User: The target is the putative damage-inducible protein DinB from Marinoscillum: MNLREIIDQLNEVYDGEPWFGNSISTYLQEIEPELLSKHLGTGHSIGQIISHMIAWREYVIGKLTGLDLKIEVGGENDWESRQFEPADKTELYSKFKSTQKRLNSLLSEHTDELLGKTVPNHTITFEKLLCGIIQHDIYHLGQIYLLKSSK
The starting design is a 69-residue minibinder: GSMSLEEVLRELERRGYSTKEVERLGREIAKNPDAEVRFFLDEDENMVKVEIGDRYEVKWIKLIPASEQ

Predicted complex (target, then binder):
């Protein structure tokens, strides 16, 4: 898979017409703000899942820009502990959109040579990382959809 | 593109936005002078994004007209 194909998939999932259903942007625009606090049992809420997706997109941006960004798995910068309120919807949507703009801008400055490079302080390639963030978005979007429909 | 602290403060003032929260953040960042910090002015989303490299911190500051401060 070349870099253009990865970028196309990243954009398809975000605001295109992905094969599996609604794009991220469609979900974020259409979700009822009251659902941001919805969770099952002691699990994460929809708002927390969206914030977590944003955090890992920022992780990827950090690796692309040479910032020494670290996420402590299970920590506050991985999963925000606060409760999300309806008024937070606009902020979450804007933050998510900003990560997409930033990723598009950064990736447009690279060639296919990026894909074979090892991610700083990691054992995987940028190809694995970039495909991974697309998979991560889809995985969590499925969780959000299930939560939205549950009782 | 990214801006330095000085550049973003100048641009916010020129465009009529409050500089208070960015100035406050600048004082906090100065406590760690080795941190790489990048500022992005995003008027479309009505915010300044701040990338702070040494501890995986990204901060978002809402744009507020100077007349409202």
Where do they meet?

Reply: The binder's strands lie against target helices bearing E58, I61, T65, S94, K101 and R102, and a target loop around L67. Every structure and binding verdict here comes from computation, not measurement. Each variant is built on and compared with the baseline, the best design so far.

User: Weaker or stronger: the binder with E36D/E45R/V58L?

Reply: Weaker, by prediction, with no reliable pose. In the baseline, binder E36 touches target L67, V58 touches target E58, and E45 forms salt bridges with target K97 and K101. Arginine might repel those lysines, but its effect isn't isolated.

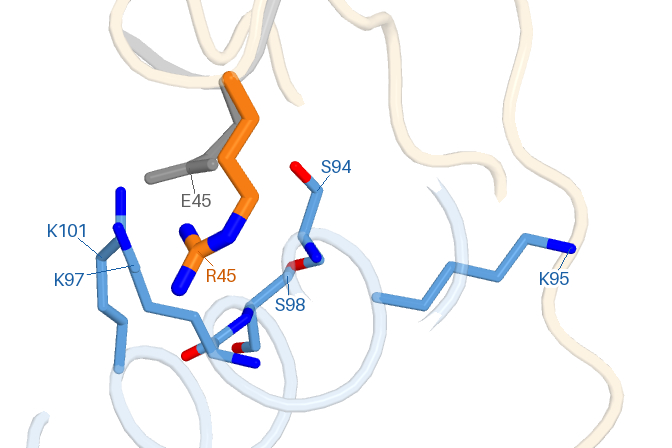
E45R laid onto the baseline pose, with the old side chain gray, the new one orange, and target residues including K97 and K101 blue. Dashes in these pictures mark polar contacts in a single prediction; only those that persist from model to model count as bonds in the text.

User: How would you describe the impact of F39M/E51P on binding?

Reply: Negative, the prediction suggests, and no dependable pose emerges. Binder F39 has no steady target contact, while E51 pairs with target R102. Proline lacks a backbone NH and may disrupt the second strand.

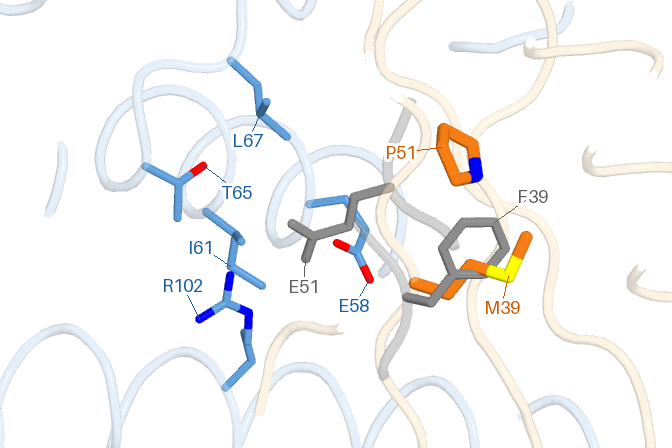
E51P and F39M laid onto the baseline pose, with target E58, L67 and R102.

User: Does E36K/K49I/E51A bind more poorly than the baseline, as my colleague thinks?

Reply: No, it is predicted to bind far more strongly, and becomes the baseline. Binder K49 and E51 each start out attracted to one of target E58 and R102 but close to the other's like charge. Now I49 rests against target R102, K36 and A51 graze target L67, and binder F40 gains target I61 and L106. Removing conflicting charges plausibly permits better nonpolar packing, though no single substitution can take the credit.

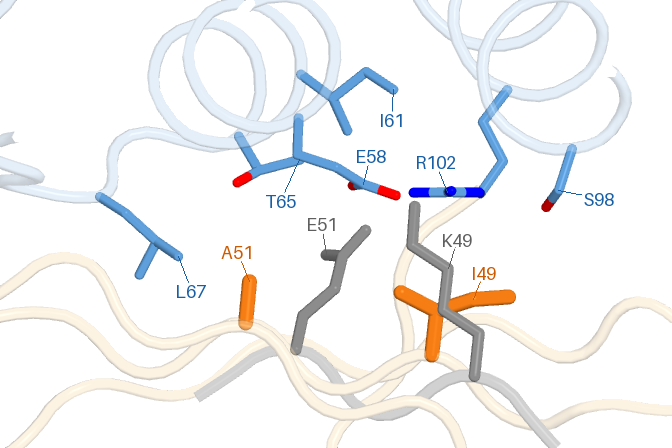
K49I and E51A with target E58, I61, L67 and R102.

User: Can E45D/G53N/D54N be regarded as beneficial for engaging the target?

Reply: No, it is predicted to be very detrimental. Binder G53 and D54 sit in a loop skimming target D68, and aspartate shortens the side chain reaching target K97 and K101. Without a trustworthy pose, the cause stays open.

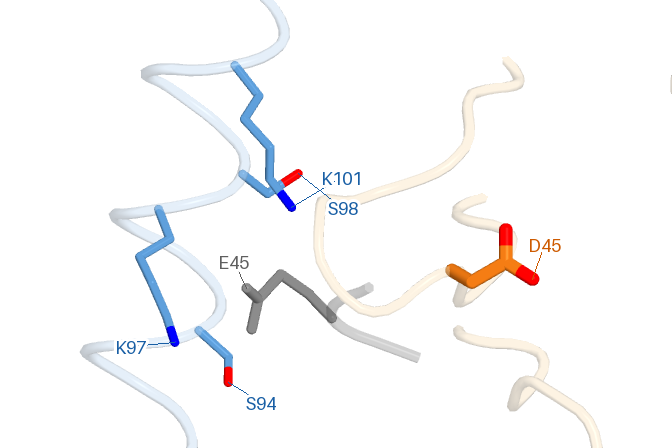
E45D laid onto the baseline pose, with target S94, K97 and K101.

User: Weaker or stronger with R38Y/D54N?

Reply: Far weaker, as modelled. On the first strand, tyrosine keeps arginine's packing against target T65 and L67 but loses its hydrogen bond to the T65 backbone. Binder F40 also leaves target L106. These losses may outweigh a new backbone hydrogen bond between binder N54 and target D68.

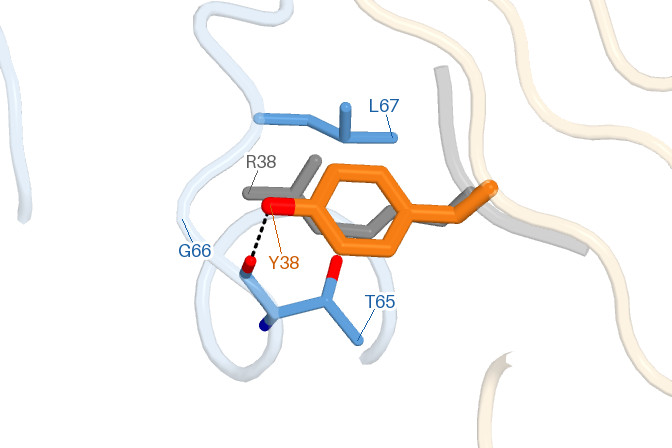
R38Y with target T65, G66 and L67.

User: What impact does M3D/R14K/A51L have?

Reply: A negligible one is predicted, so the baseline stays. Binder positions 3 and 14 make no lasting target contact. L51 packs against target I61 and L67, but binder Y56 loses target Y59, perhaps offsetting the gain.

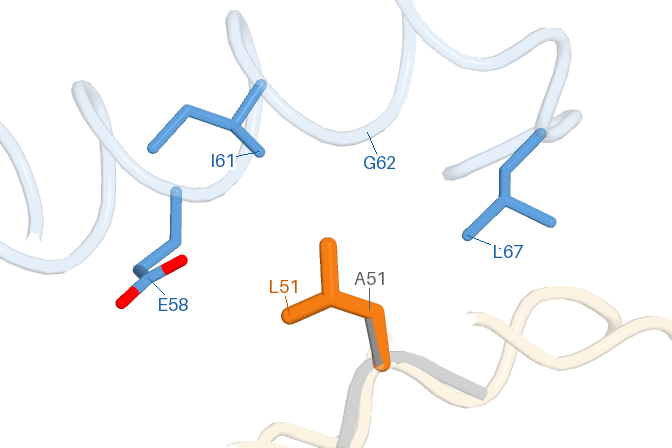
A51L with target E58, I61 and L67.

User: My colleague expects poorer binding from F40Y/M47F. Is that so?

Reply: No, predicted binding is comparable, and the baseline is kept. Binder F40 contacts target I61, T65, R102 and L106, whereas the more polar tyrosine retains only R102. F47 trades target S94 for E91, and binder W60 gains target S98, so the changes may balance.

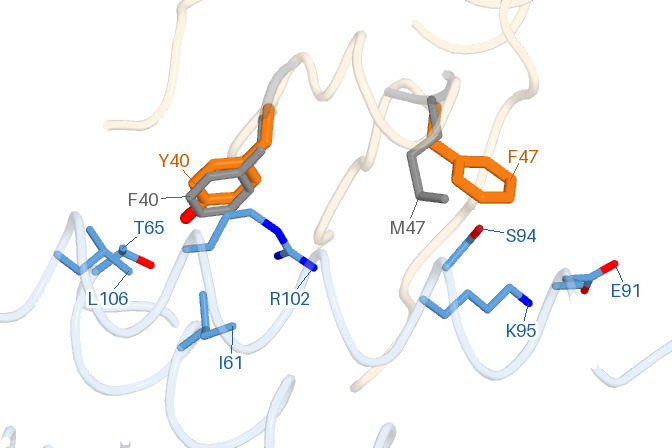
F40Y and M47F with target I61, E91, K95 and R102.

User: Is D42H/I52M beneficial?

Reply: No, it is computed to be highly detrimental, with no settled pose. Binder loop residue D42 hydrogen-bonds to target S98 and pairs with target K101, a salt bridge histidine cannot supply. Binder I52 only brushes target L69, but its replacement could matter too.

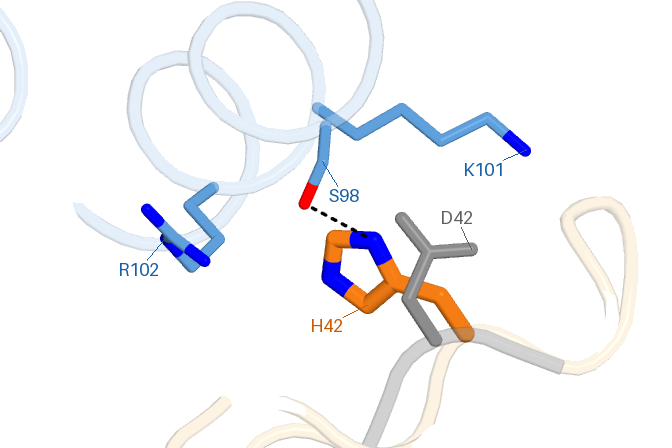
D42H with target S98, K101 and R102.

User: Weaker or stronger: the binder with I49Y/I52M?

Reply: Much weaker in the prediction, which cannot place the binder reliably. Tyrosine may be too bulky where I49 meets target R102. However, I52M recurs here and could be responsible instead.

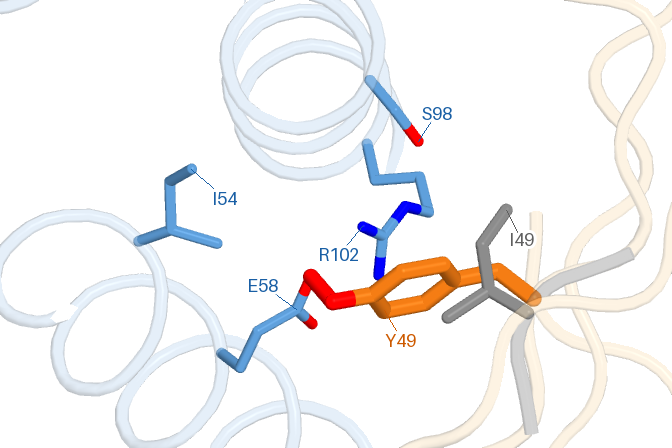
I49Y with target I54, E58 and R102.

User: How would you describe the effect of E45D/A51M?

Reply: Strongly negative, by prediction. D45 keeps the salt bridges to target K97 and K101 but loses the hydrogen bond to target S94. M51 reaches target E58 and I61, while binder D42, M47 and Y56 lose target S98, S94 and Y59, respectively. Keeping the charge pairs is apparently not enough.

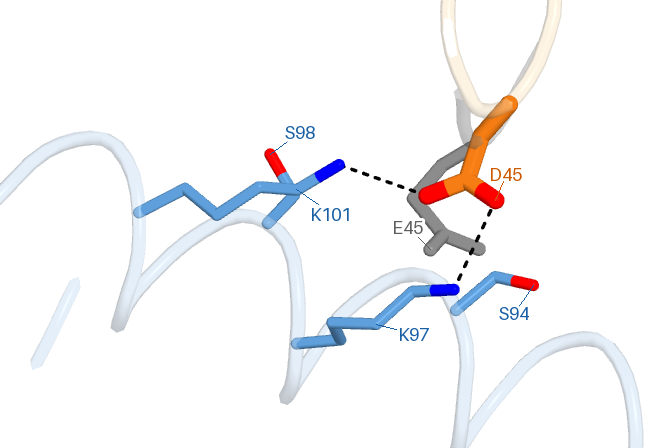
E45D with target S94, K97 and K101.

User: Is V37I/E45A a poorer binder, as my colleague suspects?

Reply: Yes, predicted binding is far poorer. Binder position 37 hardly reaches target L67 with either side chain. Alanine gives up E45's salt bridges and hydrogen bond, and binder M47 loses target S94. The likelier cause is removing those contacts with little in their place.

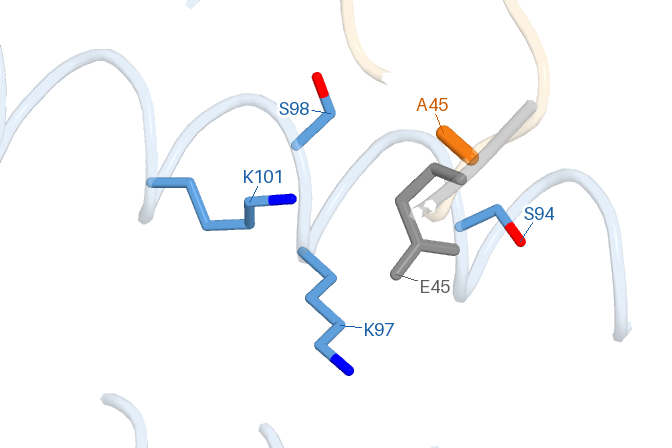
E45A with target S94, K97 and K101.

User: Can I49H/R55K/Y56R be considered beneficial?

Reply: No, it is expected to be very harmful, and its pose is uncertain. On the third strand, binder Y56 lies against target Y59, L69, I71 and N77, while R55 only skims that loop. Arginine may suit this largely nonpolar patch poorly, though histidine also alters the contact with target R102.

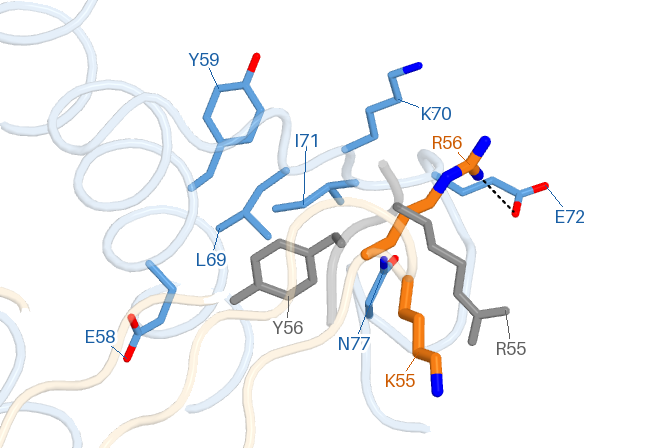
Y56R and R55K with target Y59, L69, I71 and N77.

User: Weaker or stronger with K36E/G53W?

Reply: Far weaker, as computed. E36 packs more closely on target L67, and W53 hydrogen-bonds to the backbone of target D68. Yet binder Y56 loses target A55, Y59 and I71, suggesting that a bulky replacement for the loop glycine unseats it.

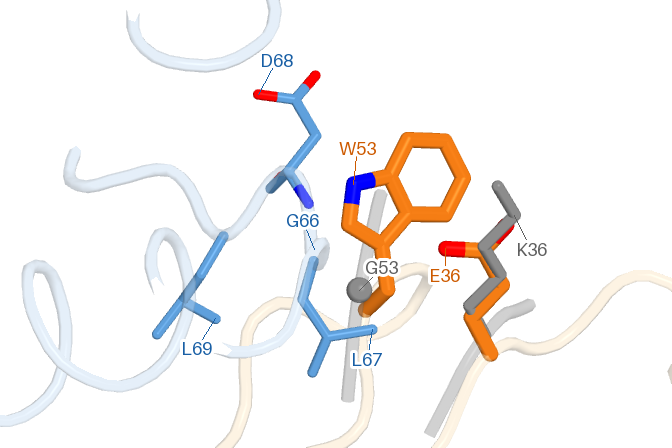
G53W and K36E with target L67, D68 and L69.

User: What is the impact of F40N/I52M?

Reply: Sharply negative in the prediction, with no convincing pose. Small, polar asparagine is unlikely to replace F40's ring against target I61 and L106, although I52M again clouds the attribution.

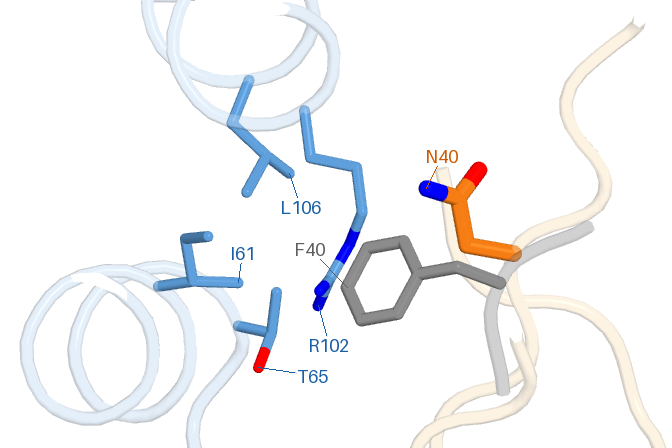
F40N with target I61, T65, R102 and L106.

User: My colleague thinks E45L/M47Q binds less well. Your opinion?

Reply: Yes, far less well by prediction, and its placement is unresolved. Leucine cannot make E45's polar contacts, and glutamine puts an amide where binder M47 lies against target S94 and K95. Either could contribute.

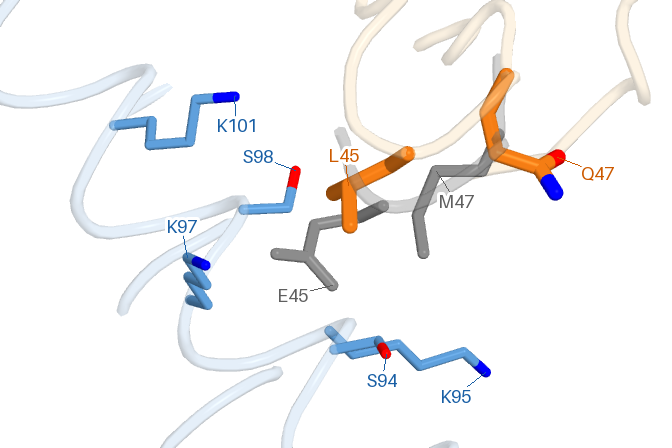
E45L and M47Q with target S94, K95 and K101.

User: Does V22I/E45A benefit target engagement?

Reply: No, it is modelled as detrimental. Binder position 22, in the second helix, has no steady target contact before or after. A45 has none either, and binder M47 again loses target S94, consistent with alanine leaving this patch unfilled.

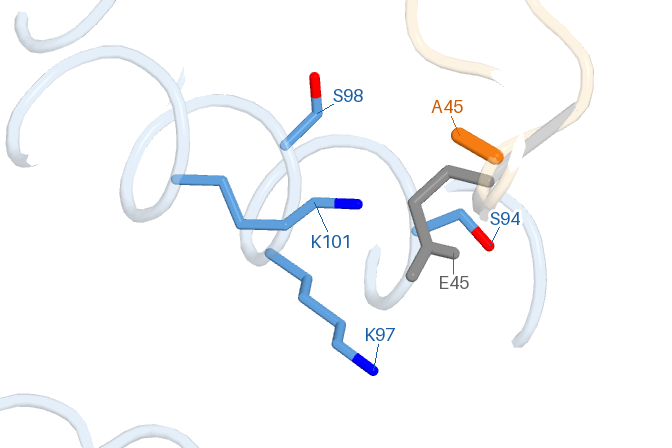
E45A with target S94, K97, S98 and K101.

User: Weaker or stronger: the binder with R38M/M47L?

Reply: Predicted to be much weaker, without a credible pose. Methionine cannot donate R38's hydrogen bond to the target T65 backbone, and branched leucine may fit target S94 and K95 less well than M47 does.

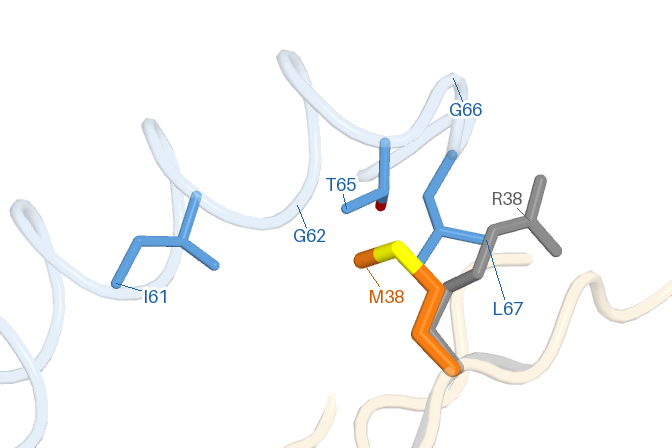
R38M laid onto the baseline pose, with target T65, G66 and L67.

User: How would you describe the impact of E6A/E45F?

Reply: Positive, by prediction, so this becomes the baseline. Binder position 6, in the first helix, makes no steady target contact either way. F45 exchanges glutamate's polar contacts for packing against target E91, S94 and K95. The pose shifts: binder M47 reaches target I61 and R38 adds a hydrogen bond to target T65, while binder D44 and I49 lose target K101 and R102, respectively. A broad ring may repay the lost salt bridges, though E45F is not tested alone.

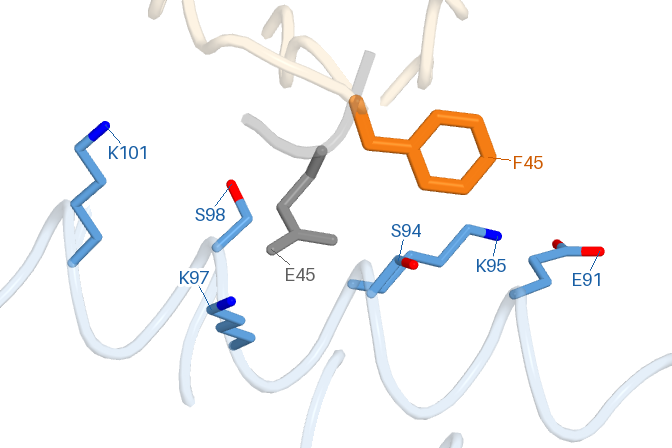
E45F with target E91, S94, K95 and K101.

User: Which design is best overall?

Reply: The one carrying E36K/K49I/E51A and E6A/E45F, with a confidently modelled interface and far stronger predicted binding than the start: GSMSLAEVLRELERRGYSTKEVERLGREIAKNPDAKVRFFLDEDFNMVIVAIGDRYEVKWIKLIPASEQ

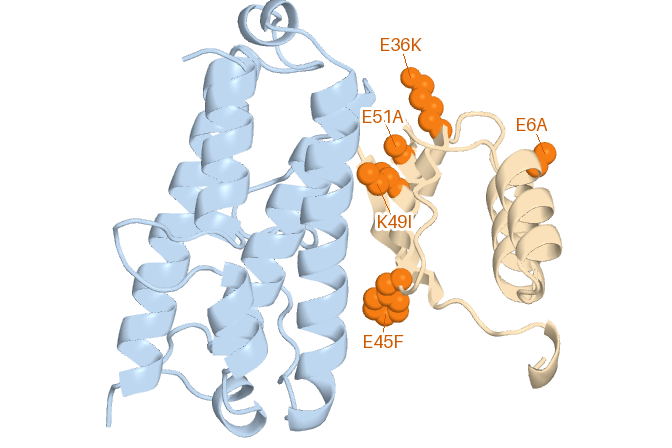
The final complex, with the target pale blue, the binder pale orange and side chains that differ from the start as orange spheres.

User: What does this target want from a binder?

Reply: The predictions favor a largely nonpolar strand face with a few polar anchors. Binder F40 supplies a ring against target I61, T65, R102 and L106, R38 donates hydrogen bonds to target T65, and acidic D42 engages target S98 and K101. Aromatic binder residues cover more surface: F45 on target E91, S94 and K95, Y56 on target L69 and N77, and W60 on target E58, K95, S98 and T99. Flexible binder M47 lies against target E58, I61 and R102, while uncharged I49 and A51 meet target L67.

They disfavor the original charges at binder 49 and 51, proline in the second strand, short side chains at 45, and replacing R38, D42, I52, G53 or Y56. Because substitutions always come in groups, each of these preferences remains an inference.